# Substitutions in a nanobody designed against retron Ec67 protein ORFi

The target is protein ORFi in retron Ec67, from Escherichia coli: MSTSKYPSEIKINPNKGGKAAIERLVEAYGFTTRQALADHLEVSKSTLANRYLRDTFPADWIIQCALETGTSLKWLTTGQGLKQSSLTVATEELPKFRLTAGKMIEDGSYVFDSSFLPANLSSPIVIQDGLVTYICDQKFSEVLDGHWLINIDGTYSIRKITKLPKGMIKITTTENSFECAFSDIEVVACIRSTIVSN

The starting binder is a nanobody (VHH) of 119 residues: EVQLVESGGGVVQPGGSLRLSCAASGFTIDDYYMYWYRQAAGIERELIASIFSESLILYVDSVKGRFTISRDNSENTMYLQMNSLRAEDTGLYYCATRPYPSGRGLAVWGQGTLVTVSS

Computed backbone of the complex, before any changes:
């Protein structure tokens, strides 16, 4: 029976792994030679060669490279996982609002991995309404049936809209529905994703 | 090369009005979220107004109903119309933007324009 004190335990041996780590440093900076690495790090070629030949783990150079290039510290240290810096998927920082009693209150931002977000967002915002989080886009070409952030006389809400003939719409609330002219409301954003906390 | 330049500040009596301008260069303002901040002496900058789209413009309570943010895309300029000015509105006013969709881009700030409300 084996237990870990920490979710990911790592043991670094200062006298092992230096050759492979130095090769990863050369790759992470986009160099083709160890001499270029030595020049960048401002160390003598003999200092680098000695660490390479003796397999001395270059913790100082790994820290510098990770900070300078954004390359994964795990990959630089162990060779495992994704390299990241040359293939880094950008995160997206979206403005966040709390929707409370019909008021939109600016509430900082959310940072997302880009792969989580819907495709083709143009002007996105995030709305927290109780336990529900919405990713919305303020840019849309046509109001179709679906869920929308709307403004009625200064009151913001997320509602289901159903198109009706002659410029009319049906707005569905939690308890009932009503009809109005499309011109009676302001459509602020379309709902692109809904995230429910249970 | 991306720049914001504020103008329109000055000295005004309480109850008066000013219109601030924020001229942008190096980018097109209609693609960006834009902000107005102010800073009174000895206090951190505070956000006072934001424009995310023509349908989503937000103000802090202390300026709501008195200040109006707008954009003129043909002039690449954002405005802040300030009415019913009070002594507590005195401060250095900045405009700012953040590039989208790159959420990790640096905020771009103007140099500020001074508004003094005094009798």

The target site considered here consists mostly of β-strands and adjoining loops. It offers nonpolar and aromatic side chains (Pro95, Phe97, Met104, Pro124, Ile125, Tyr156, Val188), neutral polar ones (Ser123, Gln138) and acidic ones (Glu92, Glu93, Glu106, Glu186). Residues are numbered sequentially along each chain, without an antibody numbering scheme.

All structures and binding changes below are computed predictions, and none has been measured. Each mutant is made from and compared with the reference, the best design so far. The first reference is the starting nanobody, which the model cannot place reliably on the target.

1. The double mutant S55L, Y100L scores level with the reference. Leucine replaces a small polar side chain in CDR2, the binder's second recognition loop, and an aromatic one in CDR3. Neither design has a dependable pose, so there are no contacts to compare. Neither substitution is kept.

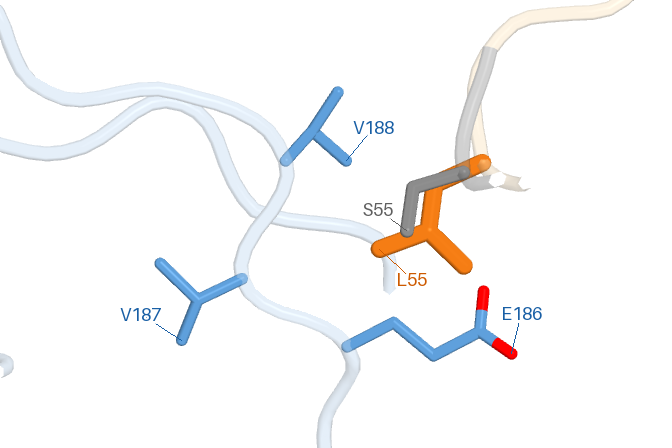
Close-up of S55L, with the old side chain in gray, the new one in orange, and target Glu186, Val187 and Val188 in blue. Here and below, any dashes link polar atoms that lie close in one sampled model; a bond that most other predictions lack is treated as absent in the text.

2. S55V alone is expected to make no real difference. Valine is shorter than leucine and branches closer to the backbone, but the binder's placement remains uncertain with this nonpolar residue too. Binder Ser55 stays.

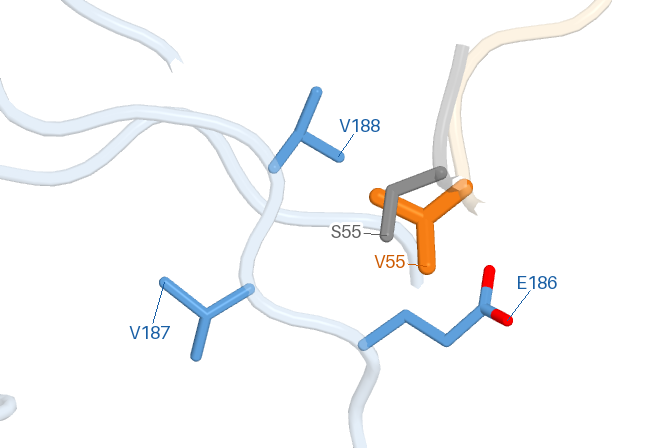
Close-up of S55V with target Glu186, Val187 and Val188.

3. Combining Y33W in CDR1 with L56H in CDR2 gives a poorer predicted binder. The first substitution enlarges an aromatic side chain, and the second exchanges a hydrocarbon for a polar ring. With no reliable pose before or after, the loss cannot be traced to a contact or to either substitution. Both are dropped.

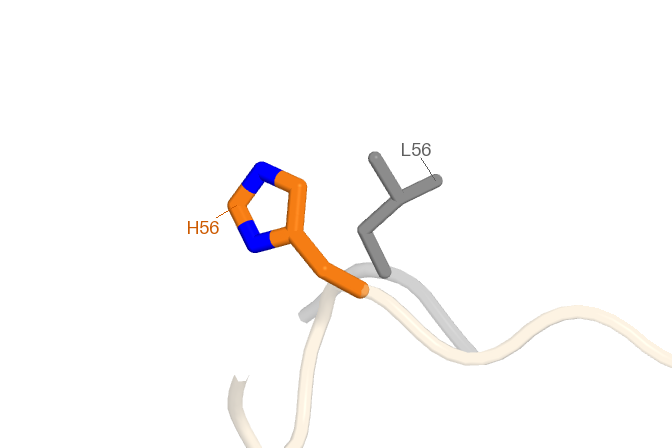
Close-up of L56H, with the old binder laid onto the new pose and no target residue near enough to draw.

4. L58K with Y100N scores below the reference. The binder gains a positive charge in CDR2 and trades a ring for a small amide in CDR3. Both changes reduce nonpolar surface, but the placement is too uncertain to show whether that matters. The reference is unchanged.

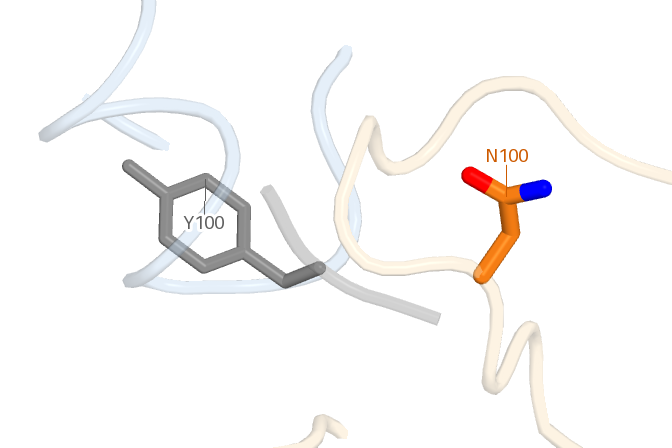
Close-up of Y100N, with the old binder laid onto the new pose and no target residue within drawing range.

5. Two CDR3 substitutions, Y100L and S102G, are together expected to hurt. Glycine can make a loop more flexible and costlier to order on binding. That is only a possible explanation, since S102G is not tested alone and neither design docks convincingly. The pair is discarded.

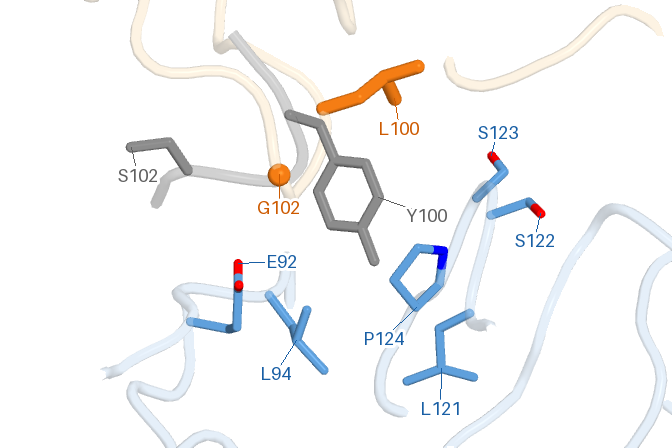
Close-up of Y100L and S102G with target Glu92, Leu94, Leu121, Ser122, Ser123 and Pro124.

6. Y33H with L58M scores about the same as the reference. A smaller polar ring in CDR1 and a more flexible nonpolar chain in CDR2 leave the pose unresolved. The starting design remains the reference.

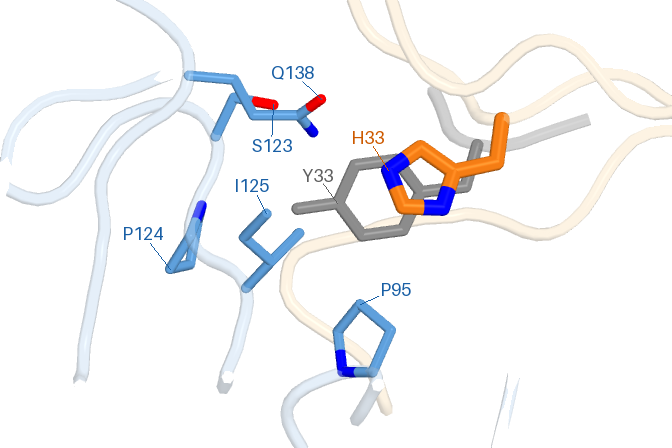
Close-up of Y33H with target Pro95, Ser123, Pro124, Ile125 and Gln138.

7. The single mutant Y33F is a better predicted binder and becomes the reference. Only a hydroxyl group is removed, yet the model now settles on a pose, with binder Phe33 resting against target Pro95. Aromatic faces generally pack well against proline rings. Tyrosine has such a face too, and the earlier design offers no contacts for comparison, so this packing does not explain why phenylalanine is preferred in this background.

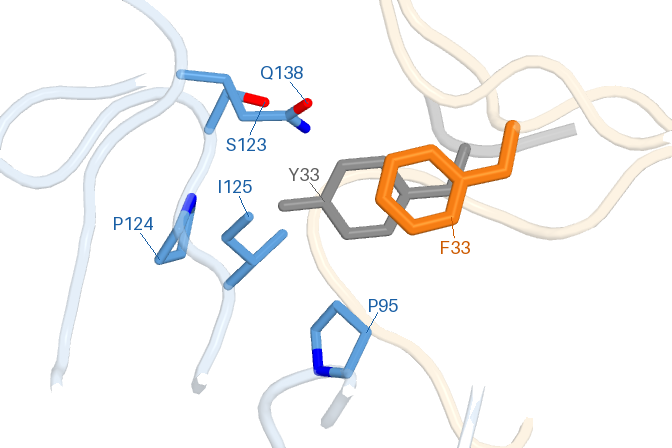
Close-up of Y33F with target Pro95, Ser123, Pro124, Ile125 and Gln138.

8. L58F scores far below the new reference. Binder Leu58, in CDR2, lies against target Phe97 and Met104, a nonpolar patch well suited to leucine. With phenylalanine there, the model loses its defined pose. Because both residues are hydrophobic, a plausible inference is that the larger, rigid ring fits poorly with the neighboring residues as they stand. Leu58 is retained.

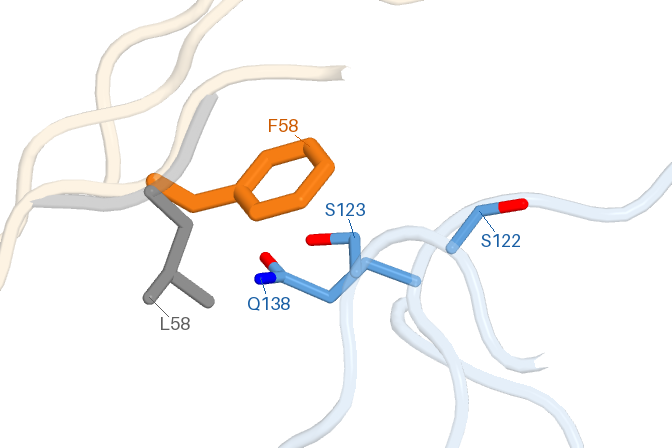
Close-up of L58F, with the old binder laid onto the new pose, showing target Ser122, Ser123 and Gln138.

9. F52W with L56F yields a much poorer predicted binder. In the reference, binder Phe52 contacts target Phe97 and Glu106, while binder Leu56 fits against target Phe97, Met104 and Tyr156. The mutant cannot be placed with confidence. Enlarging two CDR2 side chains around the same target ring may crowd the interface, although their separate effects are unknown. Neither is kept.

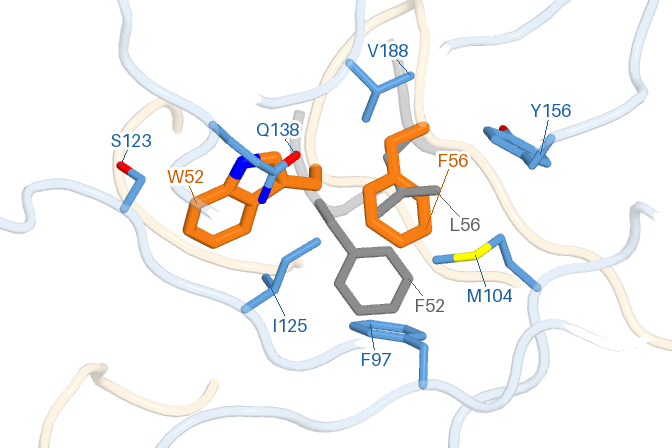
Close-up of L56F and F52W with target residues including Phe97, Met104, Ile125, Gln138 and Tyr156.

10. S55F with Y100T leaves predicted binding about where it was. Binder Ser55 touches target Glu186 and Val188 and forms a hydrogen bond to the glutamate. Phe55 keeps the packing without the bond, and binder Leu56 gains contact with target Val188, so the loss and gain may offset each other. Neither tyrosine nor threonine at binder position 100 engages the target consistently here. The reference stands.

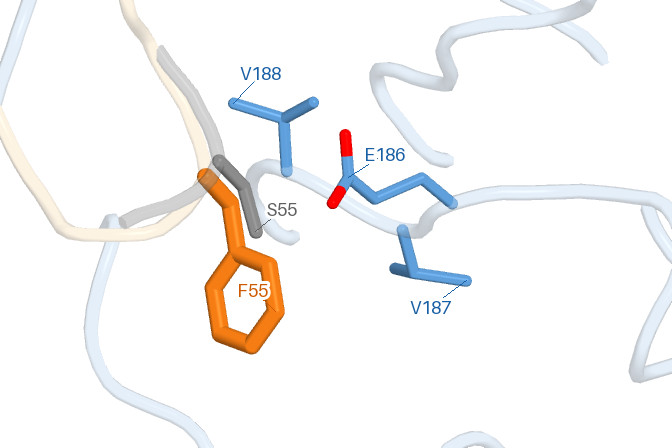
Close-up of S55F with target Glu186, Val187 and Val188.

11. R104N, in CDR3, is expected to hurt. Binder Arg104 has no persistent target contact, and Asn104 only grazes target Glu93. The pose shifts, however: binder Leu47 packs against target Glu106, binder Ser50 hydrogen-bonds to it, and binder Phe52 loses touch with it. Binder Arg98 also forms a salt bridge with target Glu93. These contacts do not readily explain the decline, though removing a positive charge near an acidic surface may contribute. Arg104 stays.

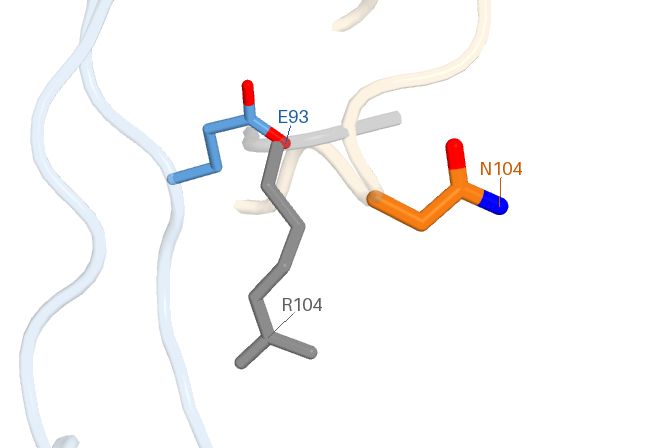
Close-up of R104N, with the old binder laid onto the new pose, showing target Glu93.

12. F52Y with L58F scores above the reference, and both are carried forward alongside Y33F. Binder Tyr52 preserves the old ring's contacts with target Phe97 and Glu106, reaches target Pro95, and hydrogen-bonds to Glu106. Its backbone also bonds to target Gln138. Binder Phe58 covers target Phe97 and Met104, as leucine did, and extends to Glu106. As the pose shifts, binder Asp31 forms a salt bridge with target Lys139, binder Phe33 meets target Ile125, and binder Ser50 bonds to target Glu106. In exchange, the binder loses the Tyr35 hydrogen bond to Glu106 and the packing of its Ser55 and Leu56 against target Glu186 and Phe97, respectively. Since L58F alone scores far lower in mutant 8, Tyr52 appears to make the ring at 58 acceptable, perhaps by anchoring an adjusted pose through its hydroxyl. Whether Phe58 adds a benefit of its own is untested.

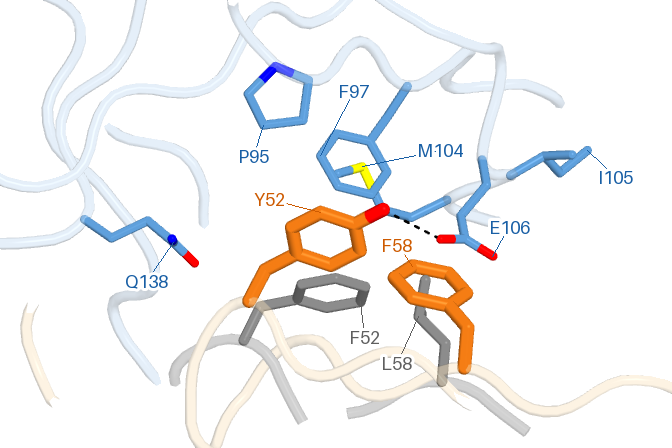
Close-up of F52Y and L58F with target Pro95, Phe97, Met104, Ile105, Glu106 and Gln138.

13. L56F alone is expected to hurt greatly. Binder Leu56 now sits among target Met104, Tyr156 and Val188, and replacing it leaves no trustworthy pose. The result agrees with mutant 9 and this time isolates the substitution. The space probably accommodates a branched aliphatic chain more easily than a broad, flat ring. Leu56 is kept.

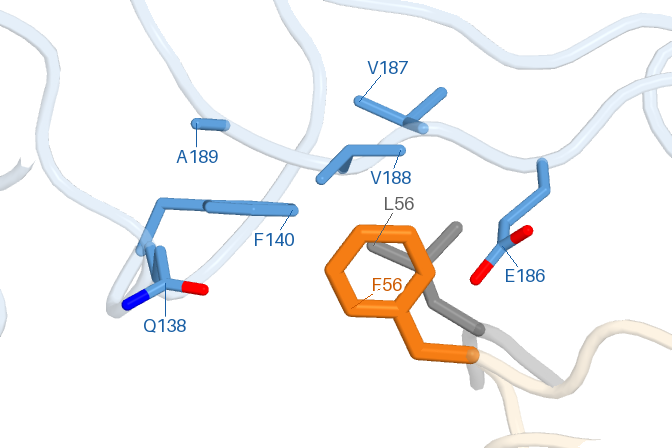
Close-up of L56F, with the old binder laid onto the new pose, showing target Gln138, Phe140 and Glu186 through Ala189.

14. R104N, made in the present reference, scores far below it. Binder Arg104 only brushes target Thr88, yet the asparagine mutant has no settled placement. So slight a contact cannot account for the drop. Taken with mutant 11, the result suggests a role for arginine in overall charge or CDR3 shape, and it is again retained.

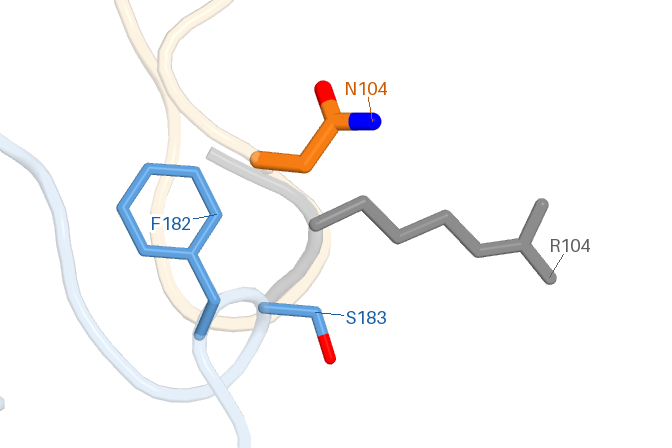
Close-up of R104N, with the old binder laid onto the new pose, showing target Phe182 and Ser183.

15. F33Y with S55R gives a better predicted binder, which becomes the reference. Binder Phe33 packs against target Pro95, Ser123 and Ile125. The restored tyrosine keeps only the Pro95 packing but hydrogen-bonds to the backbone of target Pro124. Binder Ser55 bonds to target Glu186 and, through its own backbone, to target Tyr156. Arg55 gives up those bonds, keeps contact with target Val188, lies along Glu186 and bonds to the backbone of target Val187. A positive side chain plausibly suits the nearby glutamate, although no salt bridge is modelled. Neither substitution can be credited alone, but the hydroxyl removed in mutant 7 finds a partner in this background.

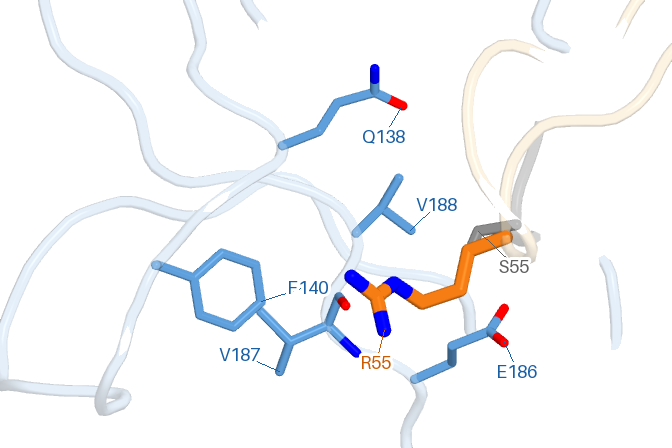
Close-up of S55R with target Gln138, Phe140, Glu186, Val187 and Val188.

16. Y100K and P101T, neighbors in CDR3, are together expected to help, and both are kept. Binder Tyr100 spreads over target Glu92, Leu94, Leu121 and Pro124, whereas Lys100 packs against and hydrogen-bonds to target Ser123. Binder Pro101 scarcely reaches target Glu92, while Thr101 rests on target Pro124. Binder Tyr33 gains packing against target Ser123 and hydrogen bonds to that residue's backbone and to target Gln138. Meanwhile, binder Leu56 loses contact with target Val188, and binder Ser102 loses a hydrogen bond to target Glu92. Replacing a bulky ring and a rigid proline may let the loops form a better polar network around Ser123, but the gain belongs to the pair.

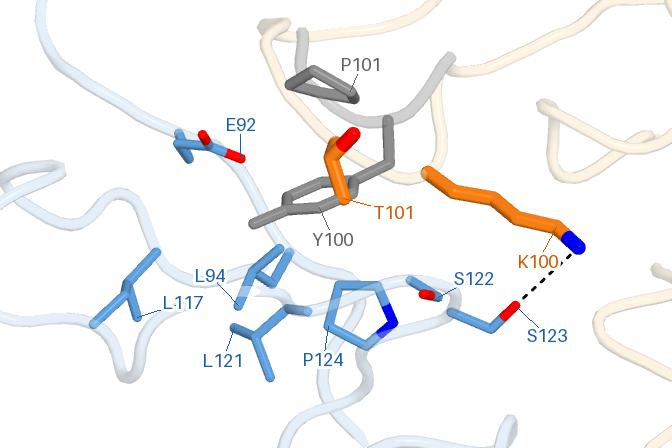
Close-up of Y100K and P101T with target residues including Glu92, Leu94, Leu121, Ser123 and Pro124.

Mutant 16 is the best design overall and a far better predicted binder than the start, with a confidently modelled interface. It carries F52Y, S55R, L58F, Y100K and P101T, while position 33 has returned to tyrosine.

Its sequence is: EVQLVESGGGVVQPGGSLRLSCAASGFTIDDYYMYWYRQAAGIERELIASIYSERLIFYVDSVKGRFTISRDNSENTMYLQMNSLRAEDTGLYYCATRPKTSGRGLAVWGQGTLVTVSS

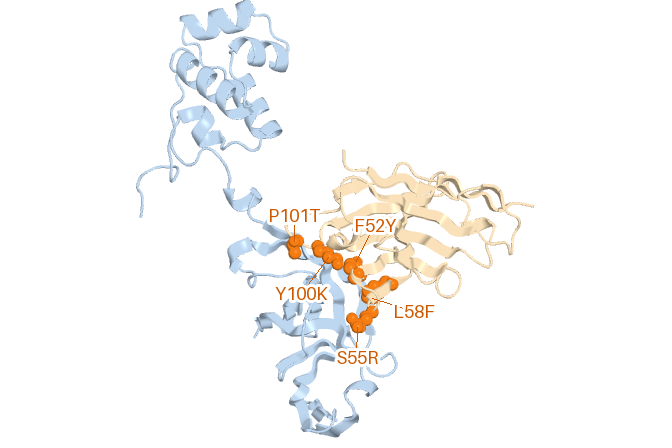
The whole final complex, with the target in pale blue, the binder in pale orange, and side chains that differ from the start as orange spheres.

Against this target, the predictions favor a CDR2 that covers the nonpolar patch at target Phe97 and Met104 while supplying hydrogen bonds to target Glu106. Binder Tyr52 does both, supported by a hydrogen bond from binder Ser50. Leucine is preferred to phenylalanine at binder position 56, where it also meets target Tyr156. Position 58 suits a hydrophobic residue, with phenylalanine accepted only in the company of Tyr52.

Around this patch, the favored binder combines packing with polar contacts. Its Tyr33 lays a ring against target Pro95 and bonds to target Gln138 and the backbone of Ser123 and Pro124, and its Ser53 also bonds to Gln138. Its Arg55 extends a long, positive side chain over target Glu186 and Val188. In CDR3, Lys100 and Thr101 meet target Ser123 and Pro124, while the backbone of binder Ser102, Gly103 and Gly105 bonds to target Glu92 and Glu93.

The predictions argue against phenylalanine at binder position 56, with or without tryptophan at 52, and against L58F alone. They also disfavor asparagine in place of binder Arg104, which finally lies against target Glu93 but matters even in poses where it hardly touches the target. Positions 33, 52 and 58 are best judged together with the rest of the binder, because a residue disfavored in one background can belong to a better predicted binder in another.